Nanobody variants against a DUF3145 family protein from Rothia

The target was a DUF3145 family protein from Rothia, or possibly one domain of it: MNTTSGIIFVHCVSAALKPHVQWTCESALEEKLNIRWKPQPTREGTWCANIPWKGPAGTSTKVSSALYKLQNLWFEVTEHGTASTDSSRLMHTPSLGLFHIHTDRAGNFVLTEEHIKRAYEVAGNNPERLYQQFSLALGEAWDAELEPLRAAHDLSSVTVIPHFR

The starting nanobody, numbered sequentially along its chain, was: QVQLVETGGGLVQPGGSLRLSCTASGFTFGYYSDNWVRQAPGKGLEWLSRIREDGSDPKYADSVKGRFTISRDNAKNTLYLQMNSLQPDDTAVYFCARVERRGRYSLDSSISWGQGTQVTVSS

Computed backbone of the complex, before any changes:
Amino acid sequence: MNTTSGIIFVHCVSAALKPHVQWTCESALEEKLNIRWKPQPTREGTWCANIPWKGPAGTSTKVSSALYKLQNLWFEVTEHGTASTDSSRLMHTPSLGLFHIHTDRAGNFVLTEEHIKRAYEVAGNNPERLYQQFSLALGEAWDAELEPLRAAHDLSSVTVIPHFR
Amino acid sequence: QVQLVETGGGLVQPGGSLRLSCTASGFTFGYYSDNWVRQAPGKGLEWLSRIREDGSDPKYADSVKGRFTISRDNAKNTLYLQMNSLQPDDTAVYFCARVERRGRYSLDSSISWGQGTQVTVSS
């Protein structure tokens, strides 16, 4: 079995759900975790964390499916590709649910031939509908909801400003 | 690489207002957002607000919603934070930070920081 790795980004979770996230991730990964929680300042009383993982290809889907069952959880999971699988990313918001896409090695989203064919089929000769189909395929609605949480999450993980030492 | 410089800090009485500026020089390749972060004495960093590079979609921490307003003047390459109804617990060093990403949706980011500007709210 090819092993790979990635990161579970928990962007926003209530204090009450923190233990449930930990138990869910430990069960899905079959290992104990030491999760380092930081405040998520965009929503008072919520927390964020980065959880690195190693495991077989498909672990990102397993973890995401388990976390999806929890309520009011904003998260993303990345998975590096293997010799036989592409890199991928899952994004979740409570309002939109799970979104999955393949990525290149730099993390850019990759649309397949099937995404492109479907966009043309749905849009017909209407350019605005075509734009909307590409926005959907690229997960732009999920991105719009997650990006403010990501920015605050990135900055909450900084403990020392380099030139301030 | 980009260099960020904050100005506009100082001493203000409770209930007062200040406007901070952050001027960027140099270039940022790729996608970015500009952010305000503060650090109160003896405390960790607290994210306050961010705005996209085109001036759209401002977001705020709950602690400052309704009192602080983020904006950009792209002609001057300057980020602003208008701070109203200041209280003693707003006393901190305020930093601007630019979070850059290679792709719009990339989770890998790099952060450029300004030097910080002191804001003190006291009688």
């Amino acid at each position: 079995m090819n092993t790979t790795s990635g990161i579970i980004f928990v962007h926003c979770v209530s204090a009450a759900l923190k233990p449930h996230v930990q138990w869910t991730c430990e069960s899905a990964l079959e290992e104990k975790l030491n999760i380092r929680w930081k405040p998520q300042p965009t929503r008072e009383g919520t927390w964020c964390a980065n959880i690195p993982w190693k495991g077989p290809a498909g672990t990102s889907t397993k973890v995401s499916s388990a976390l999806y069952k929890l309520q009011n959880l904003w998260f993303e999971v990345t998975e590096h590709g293997t010799a036989s699988t592409d890199s991928s990313r899952l994004m979740h918001t409570p309002s939109l649910g799970l979104f999955h896409i393949h990525t290149d090695r730099a993390g850019n989203f990759v649309l397949t031939e099937e995404h492109i064919k479907r966009a043309y089929e749905v849009a017909g000769n209407n350019p605005e509908r075509l734009y909307q189909q590409f926005s959907l395929a690229l997960g732009e609605a999920w991105d719009a909801e997650l990006e403010p949480l990501r920015a605050a999450h990135d900055l909450s993980s900084v403990t020392v400003i380099p030139h301030f030492r | 690489q980009v260099q960020l410089v904050e100005t506009g800090g100082g001493l203000v009485q409770p209930g007062g207002s200040l406007r901070l500026s952050c001027t960027a020089s140099g270039f940022t390749f790729g996608y970015y957002s500009d952010n305000w972060v503060r650090q109160a004495p003896g405390k960790g960093l607290e994210w306050l607000s961010r705005i996209r590079e085109d001036g759209s979609d401002p977001k705020y921490a709950d602690s400052v919603k309704g009192r602080f307003t983020i904006s950009r003047d792209n002609a001057k390459n300057t980020l602003y934070l208008q701070m109203n109804s200041l209280q003693p617990d707003d006393t901190a060093v305020y930093f601007c930070a630019r979070v850059e990403r290679r792709g719009r949706y990339s989770l890998d980011s790099s952060i450029s920081w300004g030097q910080g500007t002191q804001v003190t709210v006291s009688s």

All structures and binding effects described here were predicted by a model, and experiments might show something different.

R52L+Y105H left predicted binding about level with the starting design, which remained the template, meaning the best design so far and the basis for the next variant. In the binder's CDR2, leucine lost the glancing contact of R52 with target A144 and E147. In CDR3, H105 kept the backbone hydrogen bond to target R89 and the packing against F109 and D143, while its hydrogen bond to E140 moved to D143. A smaller polar ring could apparently do much of the tyrosine's work.

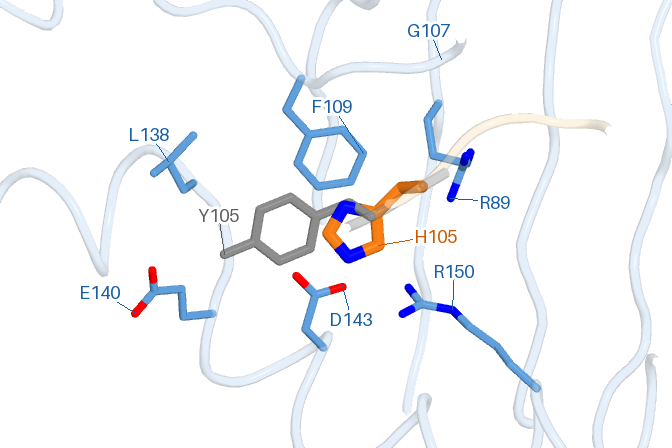
Y105H is shown near target R89, F109, E140 and D143, with the old side chain gray, the new one orange and the target residues blue. Only one of the repeated predictions is pictured each time, with dashes for its possible hydrogen bonds; the text counts only contacts that most of the models share.

N35D+L107H was predicted to weaken binding. In the template, N35 of CDR1 rested against target L155, and L107 of CDR3 lay against target F9, R89 and R150. The variant could not be placed reliably on the target, so its contacts were unknown. Either a charge beside L155 or a polar ring beside F9 may have been unfavorable.

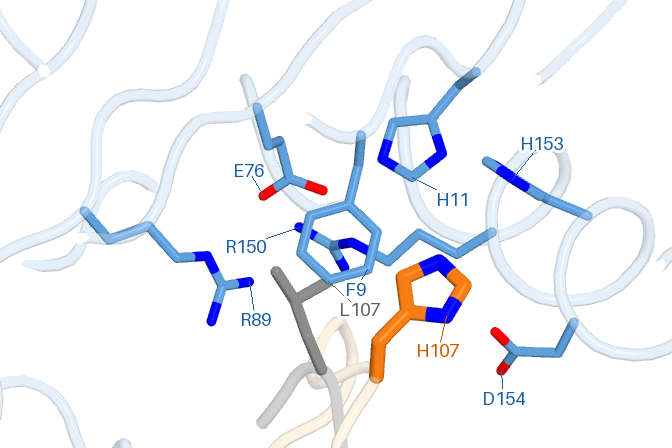
L107H is overlaid on the template's pose near target F9, R89 and R150.

R101N+Y105F came out behind in the prediction. Binder R101, in CDR3, had formed salt bridges with target E147 and D154, which a short, neutral asparagine cannot make. Phenylalanine lacks the hydroxyl that let Y105 bond to target E140. Either loss could have mattered, but the model gave no dependable complex in which to check.

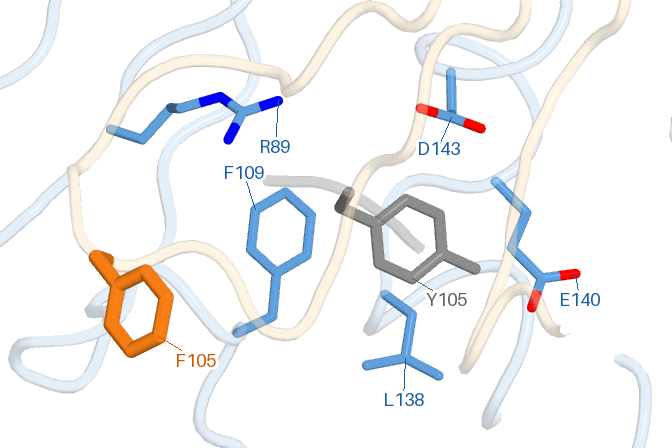
Y105F is overlaid on the template's pose beside target F109, L138, E140 and D143.

For A97M+Y105E, the predicted effect was negative, and the binding geometry was uncertain. A97, at the base of CDR3, had only grazed target L155, and there may have been little room for methionine. Glutamate at binder position 105 replaced a ring with a negative charge where target E140 and D143 could repel it.

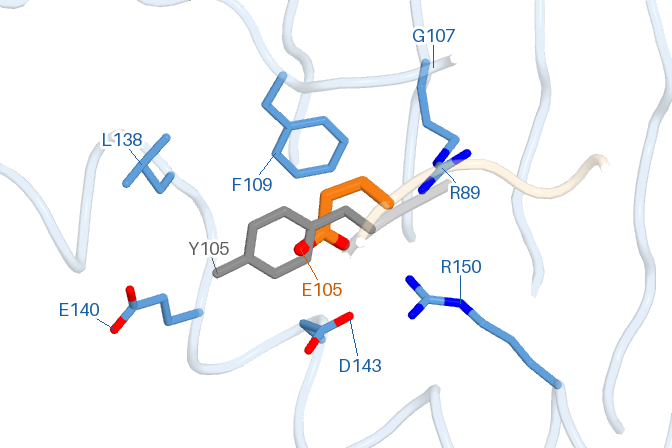
Y105E is shown with target R89, F109, E140 and D143.

N35V+S106M was inferior to the template by the score. Binder N35 had leaned on target L155, while S106 had brushed target R89, A106 and G107. Valine would seem a reasonable neighbor for a leucine, so the old contacts offered no clear explanation, and the new ones could not be established.

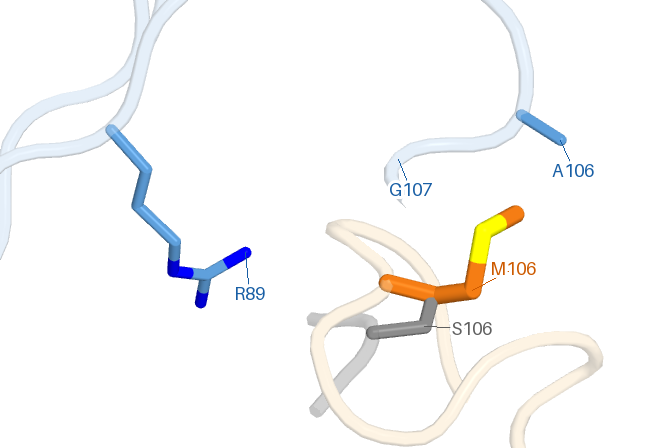
S106M is shown beside target R89, A106 and G107.

A97W+R101T was predicted to impair binding severely. Tryptophan put a very large ring where the binder had only a methyl group near target L155, and threonine removed the charge that had paired with target E147 and D154. Crowding and lost salt bridges were both plausible causes, though no trustworthy arrangement of the two proteins emerged.

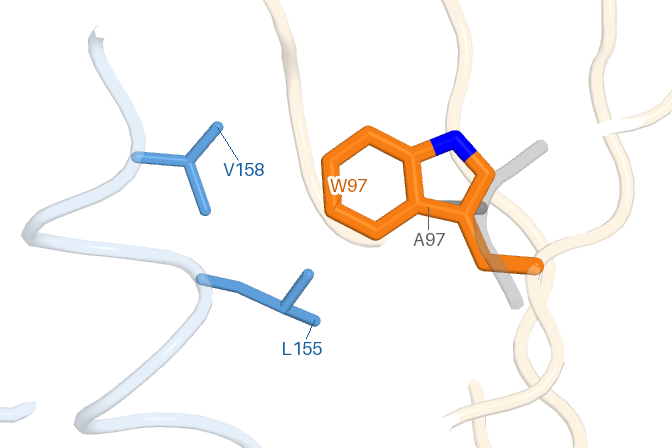
A97W is shown next to target L155 and V158.

S106L+L107Y came out far behind in the prediction. Both swaps enlarged neighboring CDR3 residues, of which S106 had made only light contact and L107 had nestled against target F9, R89 and R150. The model could not settle on a placement. The bulkier loop may no longer have fitted, but neither swap could be singled out.

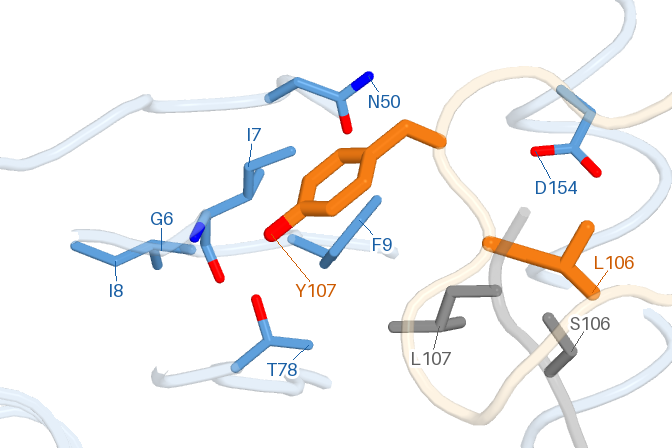
S106L+L107Y is overlaid on the template's pose near target I7, F9, T78 and D154.

R50Y+R101A was predicted to strengthen binding greatly and became the template. In CDR2, R50 had packed only against target P148, whereas Y50 spread across E147, P148 and A151, a stretch of helix that plausibly suits a flat ring. A101 gave up both salt bridges and scarcely reached target E147. Elsewhere, binder R52 settled against target A144, and binder Y105 lost its bonds to R89 and E140 and its packing on F109. The broader contact of Y50 suggested a reason for the gain, although this pair did not separate the two swaps.

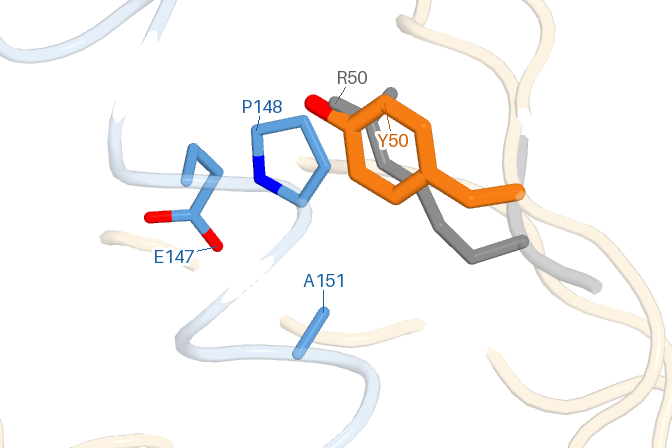
R50Y is shown against target E147, P148 and A151.

A97M+Y105Q had a strongly negative predicted effect relative to the new template. There, binder A97 sat against target L155, and Y105 had shifted onto target T78. The variant's own position was unresolved. As with the earlier enlargements of A97, crowding near L155 was a reasonable inference, though the loss of the tyrosine ring could also have contributed.

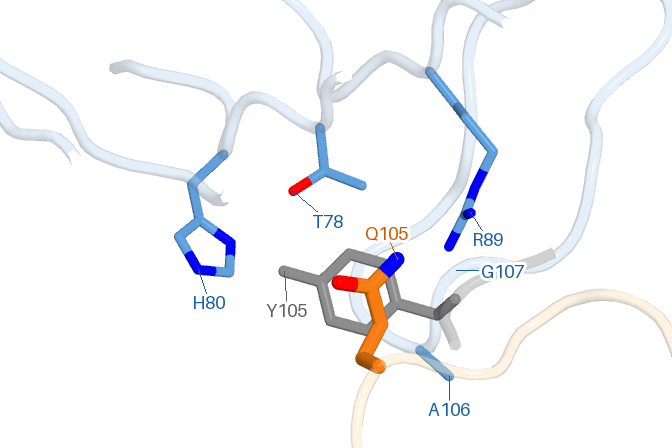
Y105Q is shown near target T78, H80 and R89.

R104S+Y105R made little difference to the prediction and was not carried forward. Binder R104 lost its salt bridge with target D143, but S104 hydrogen bonded to target R89 and the backbone of G107 and lay against F109. Binder position 105 moved from target T78 to D143, and binder L107 picked up target E76. The new contacts seemed roughly to make up for the old.

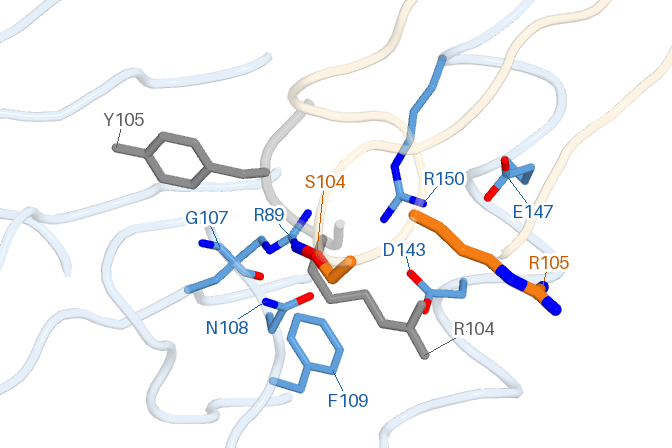
R104S+Y105R is shown with target R89, G107, F109 and D143.

With F29S+R104S, predicted binding was essentially unchanged, and the template stayed. Position 29 in CDR1 had no lasting contact with the target as either residue. S104 exchanged the salt bridge to target D143 for a faint touch on target A106, which suggested that the bridge contributed little.

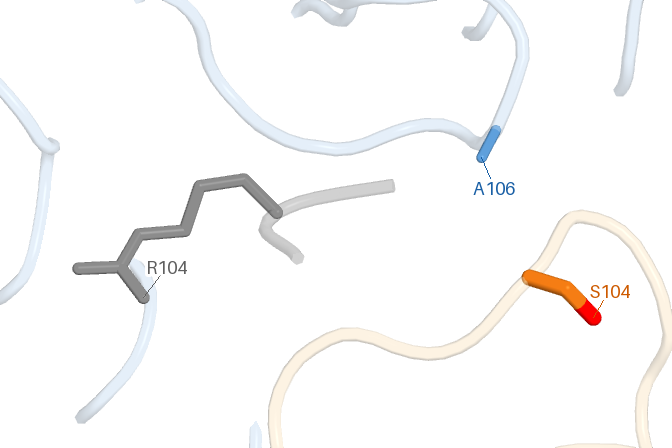
R104S is shown near target A106, with the template overlaid on the variant's pose.

N35D+K59S was far inferior by the score. Binder N35 had contacted target L155, and K59 of CDR2 had lain along target P148. Burying a carboxylate beside leucine is usually costly, and serine lacks the long chain that lysine can lay on a proline. Both explanations remained tentative, since the modelled complex was unreliable.

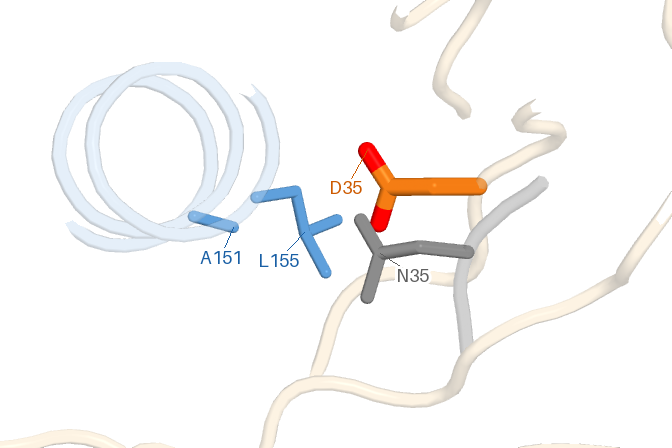
N35D is shown beside target A151 and L155.

S33M+V99N was predicted to weaken binding sharply. V99 of CDR3 had covered target A151 and L155, while S33 of CDR1 had just reached target E147 and A151. No convincing binding mode was found. A polar amide may have been a poor match for that nonpolar patch, or methionine may have crowded the helix.

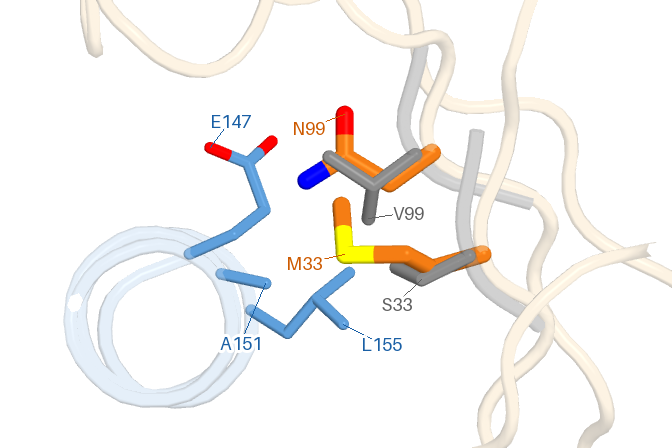
S33M+V99N is shown with target E147, A151 and L155.

Y50R+R104S came out far behind the template in the prediction. The restored binder R50 touched target E147 and P148 and formed a salt bridge with E147, but it lost the tyrosine's contact with A151. S104 traded its bridge to target D143 for a slight touch on F9, and binder W113 gained a backbone hydrogen bond to target H163. Because R104S had been tolerated in two other pairs, removing Y50 was the likely cause. Ring packing appeared to be worth more here than an added charge pair.

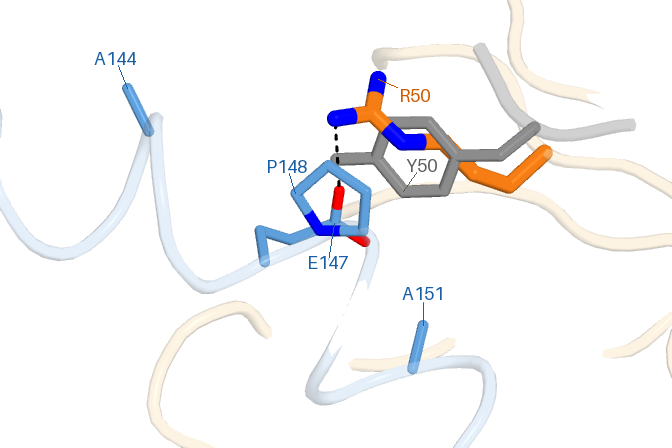
Y50R is shown against target A144, E147, P148 and A151.

The predicted effect of N35Y+A101E was strongly negative, with no secure placement on the target. Tyrosine may have been too large for the space that binder N35 occupied beside target L155. Glutamate at binder position 101, where alanine had skimmed target E147, risked repulsion from both E147 and D154.

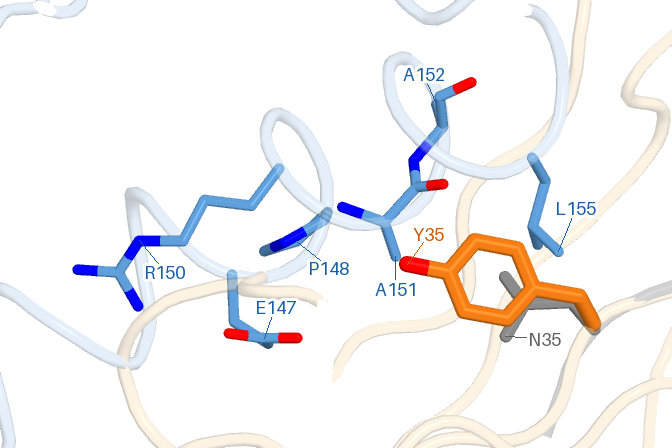
N35Y is overlaid on the template's pose near target A151, A152 and L155.

R104M+S106W was about equal to the template by the score and was not kept. M104 lost the salt bridge to target D143 and only brushed R150. Binder S106 had lacked any stable contact, whereas W106 lay against target H80, S87 and R105. That extra contact surface brought no net predicted benefit in this pair.

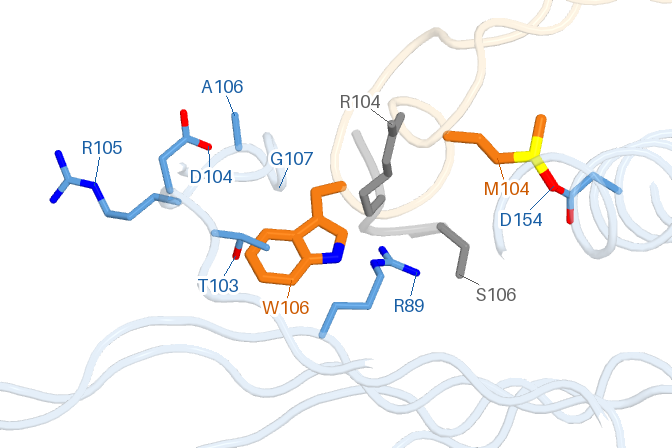
R104M+S106W is shown near target R89, R105 and A106, with the template overlaid on the variant's pose.

A101R+R104S was predicted to improve binding and became the template. Back at binder position 101, arginine packed against target E147 and R150 and recovered the salt bridges with E147 and D154. S104 lost the bridge to target D143 and held no persistent contact, and binder R52 came away from target A144. Since R104S had brought no evident gain in other pairs, R101 probably supplied the improvement. This also suggested that the earlier advance with Y50 had come despite R101A.

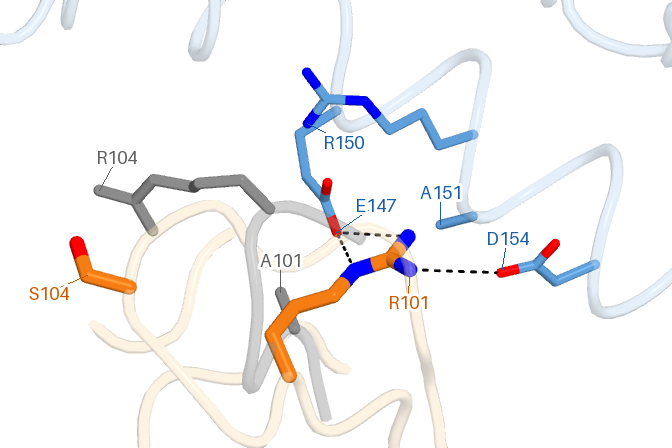
A101R+R104S is shown with target E147, R150, A151 and D154, with the preceding template overlaid on the variant's pose.

N35Q+I111L was predicted to impair binding heavily. The longer Q35 still met target L155, and it added packing on A151 and a hydrogen bond to that residue's backbone. L111 of CDR3 touched L155 as isoleucine had, and binder S106 gained a bond to the backbone of target A106. However, binder V37 and A97 both lost their packing on L155, and binder D62 lost its bond to the backbone of target E44. The new hydrogen bonds seemingly could not pay for a disturbed fit around L155.

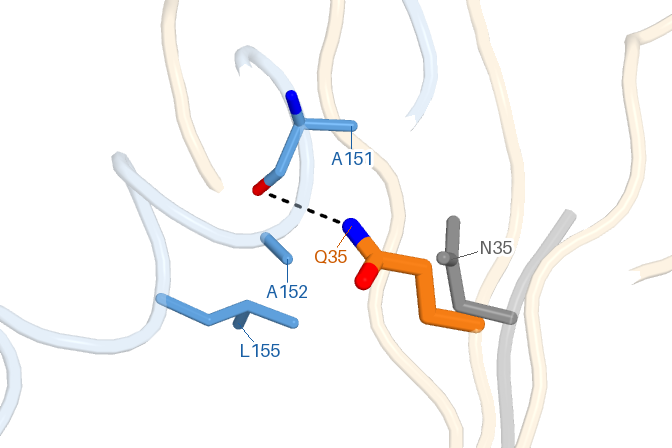
N35Q is shown beside target A151, A152 and L155.

The best design overall came from the A101R+R104S variant and differed from the starting nanobody only by R50Y+R104S. It came out far ahead of the start in the prediction, with a confidently modelled interface.

Its sequence was: QVQLVETGGGLVQPGGSLRLSCTASGFTFGYYSDNWVRQAPGKGLEWLSYIREDGSDPKYADSVKGRFTISRDNAKNTLYLQMNSLQPDDTAVYFCARVERRGSYSLDSSISWGQGTQVTVSS

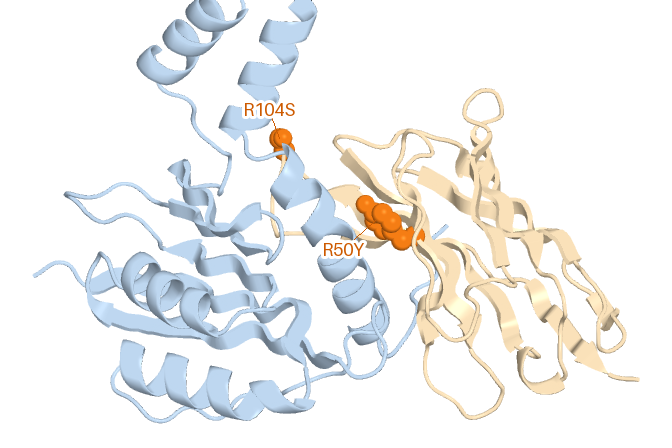
The whole final complex is shown with the target pale blue, the binder pale orange and the side chains changed by R50Y+R104S as orange spheres.

Taken together, the predictions favored a binder that closely enclosed target L155 with N35, V37, W47, A97, V99, I111 and W113, a mostly nonpolar set. The nanobody's framework carried much of the interface: L45, F95 and W113 covered the target segment from V158 to P162, W47 reached target P41 and T42, and D62 bonded to the backbone of target E44. Those framework positions were never swapped, so their importance was inferred from contacts alone.

The clearest preferences were for tyrosine at binder position 50, lying across target E147, P148 and A151, and for arginine at 101, bridging target E147 and D154. Binder K59 added packing on target P148, S109 a hydrogen bond to D154, and L107 an aliphatic contact with F9, R89 and R150. In the final design, binder Y105 again bonded to target R89 and E140 and rested on F109. Histidine and arginine were tolerated in its place, whereas pairs containing phenylalanine, glutamate or glutamine there fell behind. Binder positions 29, 52 and 104 appeared permissive.

The predictions argued mainly against disturbing the fit around target L155. Every variant that replaced binder N35, enlarged A97 or made V99 polar came out behind, as did those with a ring at 107 or an acid at 101. Since all swaps came in pairs, these warnings were patterns rather than isolated effects. What the predictions favored was to keep the small side chains around L155, lay a tyrosine on the adjoining helix surface and meet the acidic pair with an arginine.